A nanobody against a thioredoxin domain-containing protein

We start with a nanobody modelled against a thioredoxin domain-containing protein from Comamonadaceae. All structures and binding effects here are predictions, and experiments might show otherwise.

Target: MANASAIEPTVRVVCLCASWCGVCRDFVSQYQETMRATPSVVFDWYDIEDDVERLGDVDVESFPCILIGVQGEPVFFGPITPNRGSLELLIQRAPNMTPLPQSQVDRDRLETILRIK

Starting nanobody: QVQLQESGGGLVQPGGSLRLSCSASGSDFRIMDMGWYRQALGKQRELVANISSDGSTEYIDSVKGRFTISRDNAKNMVYLQMNSLKPEDTAVYFCNAEVILRGGGGRLRQYWGQGTQVTVSS

Here is the predicted structure of the unmutated complex.
């Protein structure tokens, strides 16, 4: 059986948000629209308080915070403008982004988040 | 966990009709956003139609006026009525469910069926 993931790099997008944040609640529909438009990309959404056991102590300063991995390597971690266009552009660029440096303080944690089943 | 099973695919002549069905089990169907996607040979999977838990619908431009998505919450079923079929509609059609888990702070989960082949022969 051919492995479809071996043809194109697997891109994974993780949104880190909080249910008490109005920007997060407003962003859900934009995230869903992006997800439906890019069905080859794996999307996850976690709450930094409700999912703390899965996420650990990840440092999120503002919402929405996006983590993108390519073949399990984190290539982007940070806040974005909360609309579909900004997210789609970032996804489009992801395969050409340089992985985050090994010296980045939280890199191991970001890798762990990208492996959550 | 949500399990989805498609049926209703087959071979049809151009201009013909097919009705795809998808049964959903394993969670509360009423809170699911349901959709149909298709993947033609050598192409990426694309959205065809979506029906939200509140009944509102969306379609891609190429199927508007020809395809109708509907749901039956009593039977946990979603349907895709496909009329005026064209060779370009040939693909494996996948049922999809999206669930927003409120207790998990707005977490989204997607579930996929195994797919059903639709072939429109010229």
């Amino acid at each position: 059986m051919a492995n479809a993931s071996a043809i194109e790099p697997t891109v994974r997008v993780v949104c880190l948000c909080a249910s008490w944040c109005g920007v997060c609640r407003d962003f859900v529909s934009q995230y869903q629209e992006t997800m439906r438009a890019t069905p080859s990309v794996v999307f996850d959404w976690y709450d930094i308080e409700d999912d703390v056991e899965r996420l650990g102590d990840v440092d999120v300063e503002s919402f929405p915070c996006i983590l993108i991995g390519v073949q399990g390597e984190p290539v982007f971690f940070g806040p974005i403008t909360p609309n579909r266009g900004s997210l789609e552009l970032l996804i489009q660029r992801a395969p050409n982004m340089t992985p985050l440096p090994q010296s980045q303080v939280d890199r191991d944690r970001l890798e762990t988040i990208l492996r959550i089943k | 966990q949500v399990q989805l099973q498609e049926s209703g695919g087959g071979l049809v002549q151009p201009g013909g009709s097919l009705r795809l069905s998808c049964s959903a089990s394993g969670s509360d169907f009423r809170i699911m956003d349901m959709g149909w996607y298709r993947q033609a040979l050598g192409k990426q999977r694309e959205l065809v139609a979506n029906i939200s838990s509140d009944g509102s619908t969306e379609y891609i431009d190429s199927v508007k006026g020809r395809f109708t998505i509907s749901r039956d919450n009593a039977k946990n079923m979603v349907y895709l009525q496909m009329n005026s079929l064209k060779p370009e509609d040939t693909a494996v059609y996948f049922c999809n469910a999206e669930v927003i888990l409120r207790g998990g702070g707005g977490r989204l989960r997607q579930y996929w069926g195994q797919g059903t082949q639709v072939t429109v022969s010229s």

Numbering is sequential along each chain, not by an antibody scheme. The binder sits mainly on a target helix, where R36 forms salt bridges with binder D33 in CDR1 and E98 in CDR3. Binder L108 lies against the same helix, while framework residues Y37 and R45 cover target P39.

Binder N50, in CDR2, rests against target R36. Suppose someone swaps in N50L: would that be an upgrade? Yes, a predicted upgrade, and we keep it. Leucine touches the same arginine, so the contacts alone do not explain the gain.

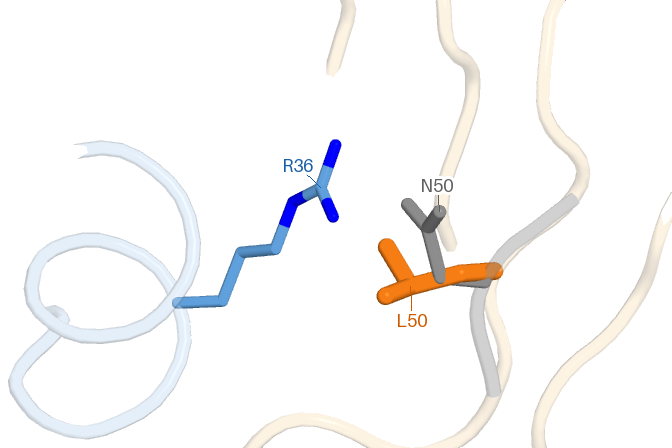
N50L beside target R36, with the old side chain gray, the new one orange and target residues blue. Dashes in these pictures mark polar contacts in a single prediction; the text goes by what most predictions agree on, which may be fewer bonds.

Besides its salt bridge, binder E98 hydrogen-bonds to target Q32 and leans on M35 and R36. Is binding preserved with E98Q? No, predicted binding falls sharply, and no reliable pose emerges. Glutamine has a similar shape but no charge, suggesting that this arrangement depends on the salt bridge.

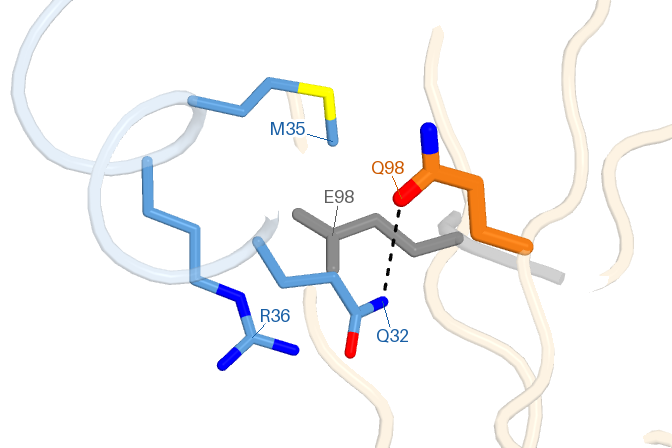
E98Q with target Q32, M35 and R36.

In CDR3, binder R109 sits near another positive charge, target R54. Can anyone tell me whether R109Y improves affinity? No, predicted affinity drops, and the binder's placement becomes uncertain. Removing a repulsion sounds helpful, so the contacts leave this unexplained.

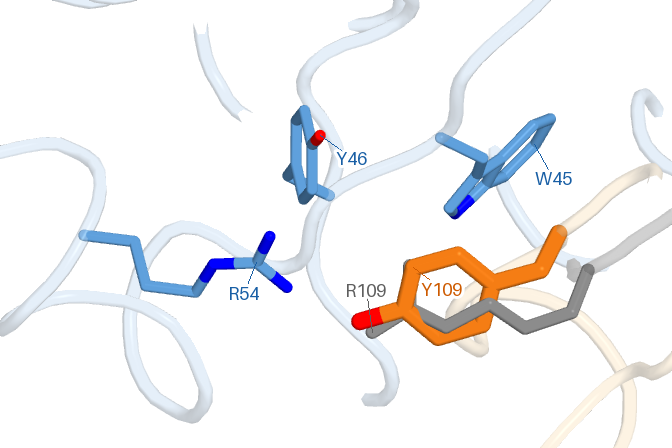
R109Y with target W45, Y46 and R54.

Binder E98 pairs with target R36, binder R102 grazes target D50, and binder L108 nestles among target Y31, Q32, M35 and W45. Does E98R/R102L/L108P impair binding? Yes, severely in the prediction, with no convincing pose. Charge reversal and lost leucine packing are both plausible causes, but we cannot separate the swaps.

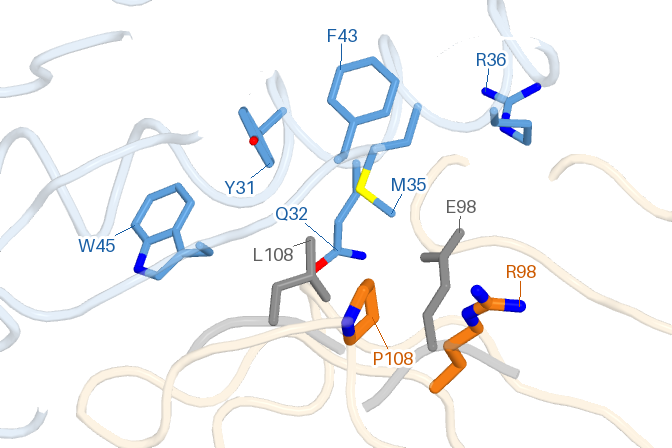
L108P and E98R with target Y31, Q32, M35, R36, F43 and W45.

Now suppose we try D33W/G104Y/L108S. Binder D33 bridges to target R36, while binder G104 has no steady partner and L108 covers that largely hydrophobic patch. An upgrade? No, a large computed downgrade, without a settled pose. Losing a salt bridge and a nonpolar contact together may be responsible.

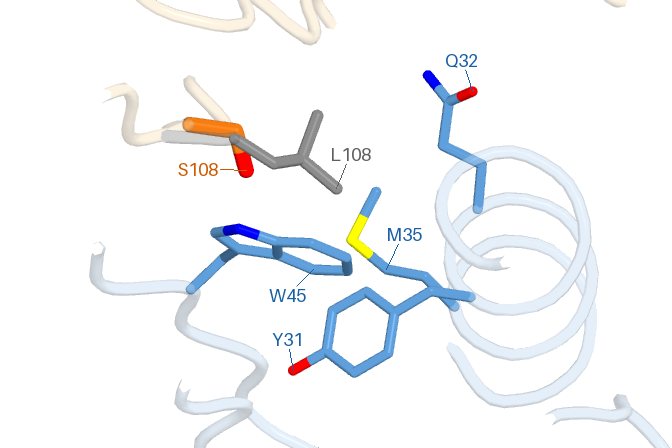
L108S, overlaid on the earlier pose, with target Y31, Q32, M35 and W45.

Is binding preserved if only the leucine on that patch changes, as L108R? No, it is predicted to be much weaker, and the candidate cannot be placed reliably. A charged group probably suits those aromatic and methionine side chains poorly.

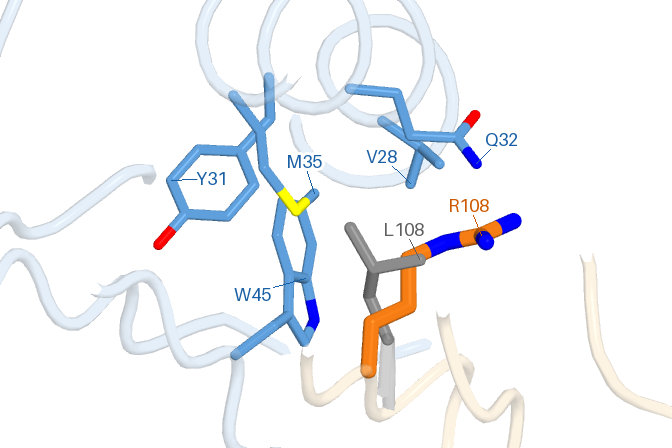
L108R with target V28, Y31, Q32, M35 and W45.

Binder E98 and R107 form salt bridges with target R36 and D51 respectively, and the binder's G105 backbone hydrogen-bonds to target W45. Would you say E98L/G105L/R107D improves affinity? No, modelled affinity plunges, leaving no trustworthy pose. Giving up those bridges and placing an acid near target D51 could both contribute.

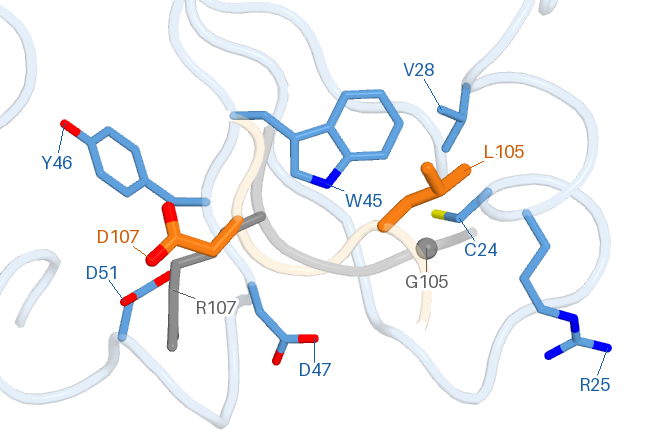
R107D and G105L, overlaid on the earlier pose, with target C24, R25, V28, W45, Y46, D47 and D51.

Binder Q110, in CDR3, touches target M35. Does Q110R impair binding? No, it improves predicted binding and joins N50L in the best design so far. Arginine lies against target M35 and F43 and hydrogen-bonds to the backbone of M35, T38 and V41. Its long reach and hydrogen-bond donors likely suit the carbonyls around the helix's end.

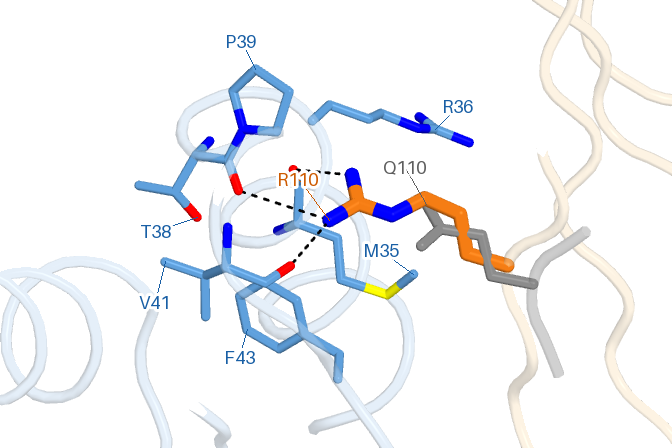
Q110R with target M35, R36, T38, P39, V41 and F43.

Binder E98 still engages target Q32, M35 and R36. Suppose we swap in E98H: is that an upgrade? No, a steep predicted downgrade, with no dependable pose. Histidine, like glutamine, cannot supply the negative charge that this arrangement seems to need.

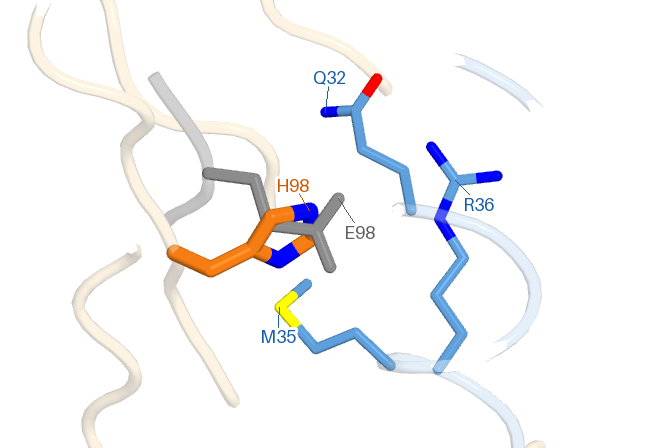
E98H with target Q32, M35 and R36.

Binder G103, in CDR3, only brushes target D50. Does binding hold up with G103W? No, computed binding is reduced. Tryptophan finds no lasting partner, so the loop may give up glycine's flexibility for nothing.

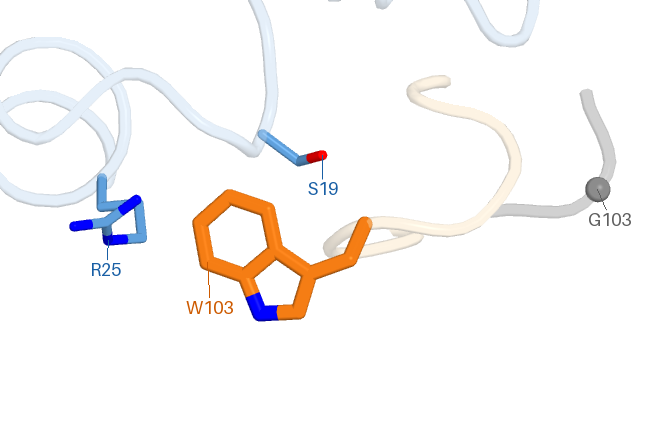
G103W with target S19 and R25, the old binder overlaid on the new pose.

Next comes E98H/I100Q/L101I. Binder E98 holds target R36, binder I100 skims target V28, and binder L101 has no stable contact. Can you tell me whether affinity improves? Yes, predicted affinity rises, and all three swaps carry forward.

The pose shifts. Binder H98 meets target M35 and hydrogen-bonds to R36, while binder Q100 grazes target Q32. Binder I101 settles against target V28, Y31, Q32 and W45, with a backbone hydrogen bond to Q32. The binder's G105 backbone gains hydrogen bonds to target D51 and R54, binder Y37 bonds to the target's R36 backbone, and binder R107 and R109 no longer crowd target R54. Since E98H alone fares badly, its companions apparently compensate, perhaps through the new packing.

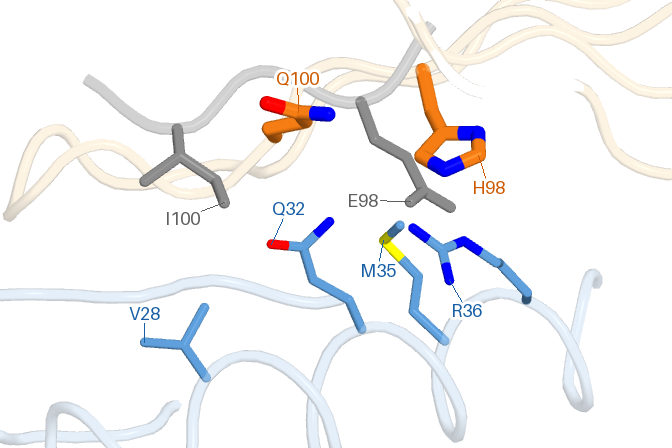
E98H and I100Q with target V28, Q32, M35 and R36.

Binder L108 now contacts target Y31, M35 and F43, pairing backbones with F43. Does L108K impair binding? Yes, modelled binding suffers greatly, and no clear pose remains. As with arginine, the likely trouble is charge on a hydrophobic surface.

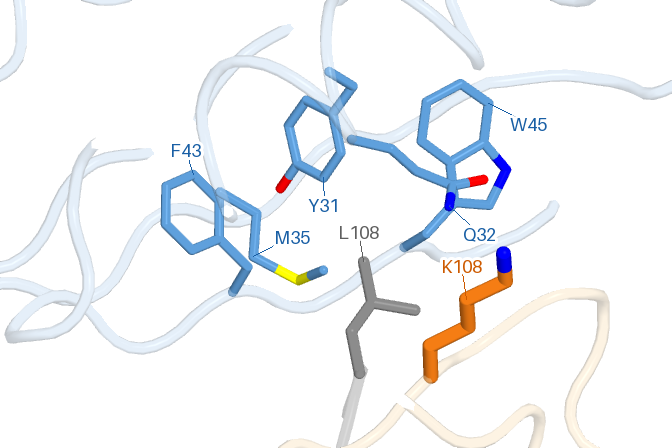
L108K, overlaid on the earlier pose, with target Y31, Q32, M35, F43 and W45.

Binder R107, though near the target's positive R12, now lies along target V42 and D44, forming a salt bridge with D44 and a hydrogen bond to the I116 backbone. Would R107H be an upgrade? No, a major predicted downgrade, with the pose unresolved. Histidine is probably too short and too weakly charged to keep those links.

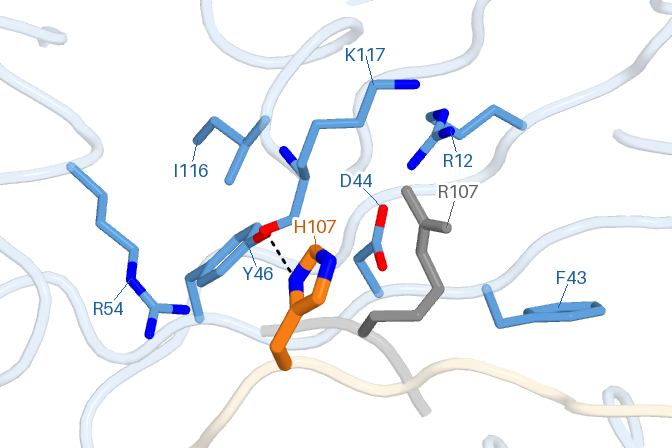
R107H with target R12, F43, D44, Y46, R54, I116 and K117.

Binder I101 fits against target V28, Y31, Q32 and W45. Is binding preserved with I101V? No, it is expected to weaken drastically, and the placement is unreliable. Valine is just one carbon smaller, which suggests that filling this spot closely matters.

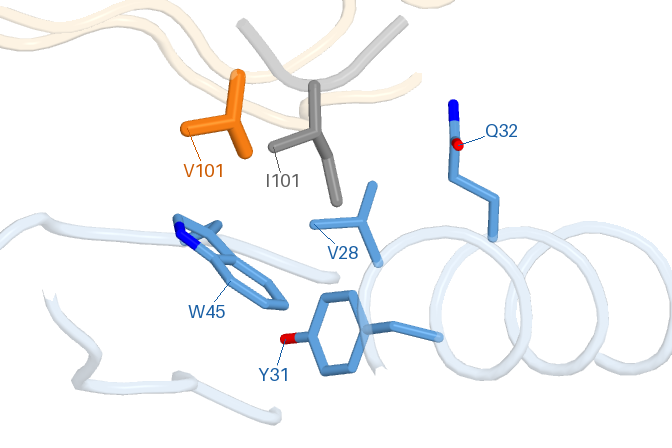
I101V with target V28, Y31, Q32 and W45.

Binder L50 still rests on target R36. Who can tell me whether the reversal L50N improves affinity? Yes, computed affinity improves, making this the best design so far. Asparagine keeps that contact, binder E58 gains salt bridges to target R36 and R84, and binder L108 reaches target W45. Hydrogen bonds from binder H98 to target R36 and from binder R110 to the target's P39 backbone disappear. The preference at position 50 seems to depend on the surrounding residues and pose.

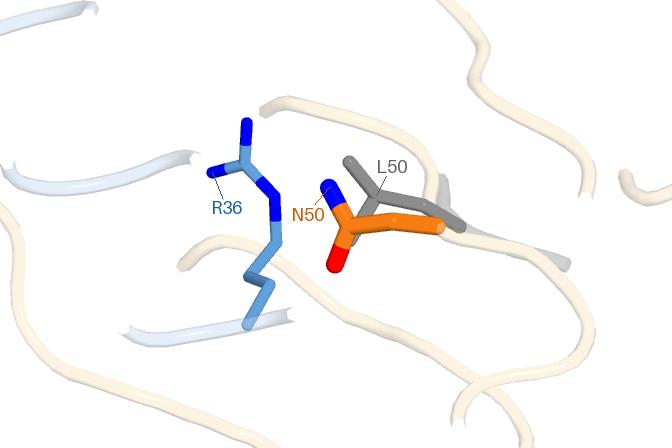
L50N with target R36.

Binder G105 uses its backbone to hydrogen-bond with target D51 and R54. Does G105D impair binding? Yes, predicted binding is impaired. Aspartate pairs backbones with target W45 instead, and packing against target D44 passes from binder R107 to L108. Glycine's flexibility may allow a better loop shape, or target D51 may repel the new acid.

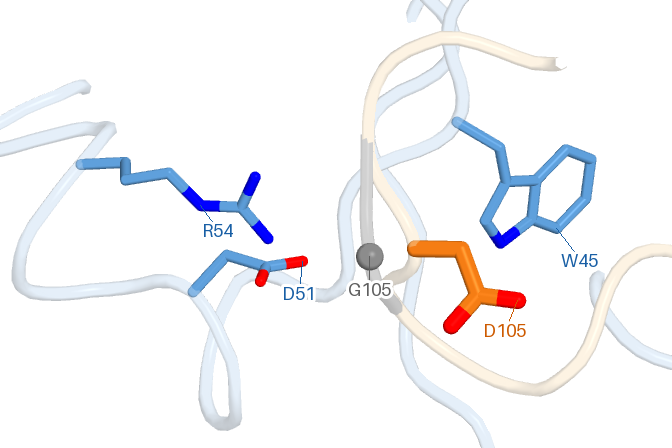
G105D with target W45, D51 and R54.

The best design overall carries E98H/I100Q/L101I/Q110R, with position 50 back to asparagine. It is predicted to bind far better than the start, through a confidently modelled interface.

Final nanobody: QVQLQESGGGLVQPGGSLRLSCSASGSDFRIMDMGWYRQALGKQRELVANISSDGSTEYIDSVKGRFTISRDNAKNMVYLQMNSLKPEDTAVYFCNAHVQIRGGGGRLRRYWGQGTQVTVSS

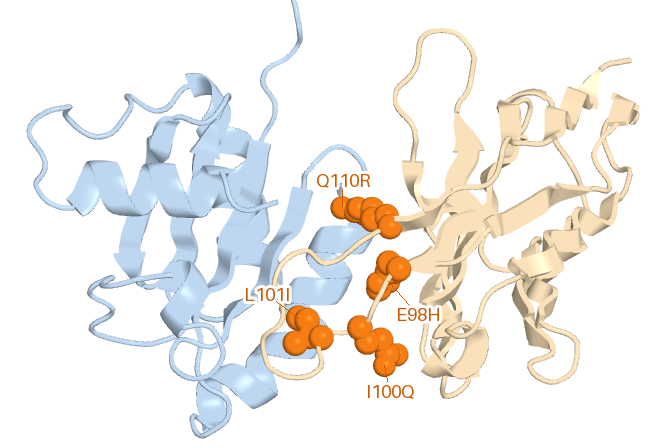
The whole final complex, target pale blue and binder pale orange, with side chains that differ from the start as orange spheres.

So what does this target want? The predictions favor hydrophobic side chains over its Y31, M35 and W45 patch, specifically isoleucine at binder 101 and leucine at 108. They favor arginine at binder 110 to reach the target backbone, and at 107 to pair with target D44. Around target R36, they favor the binder's acidic D33 and E58, supported by Y37, N50 and H98, although the choices at 50 and 98 depend on context, and histidine helps only as part of the combined swap. They disfavor positive charge at binder 108, shortening 101 to valine, histidine at 107, tyrosine at 109, and trading the loop's glycines for bulk at 103 or an acid at 105.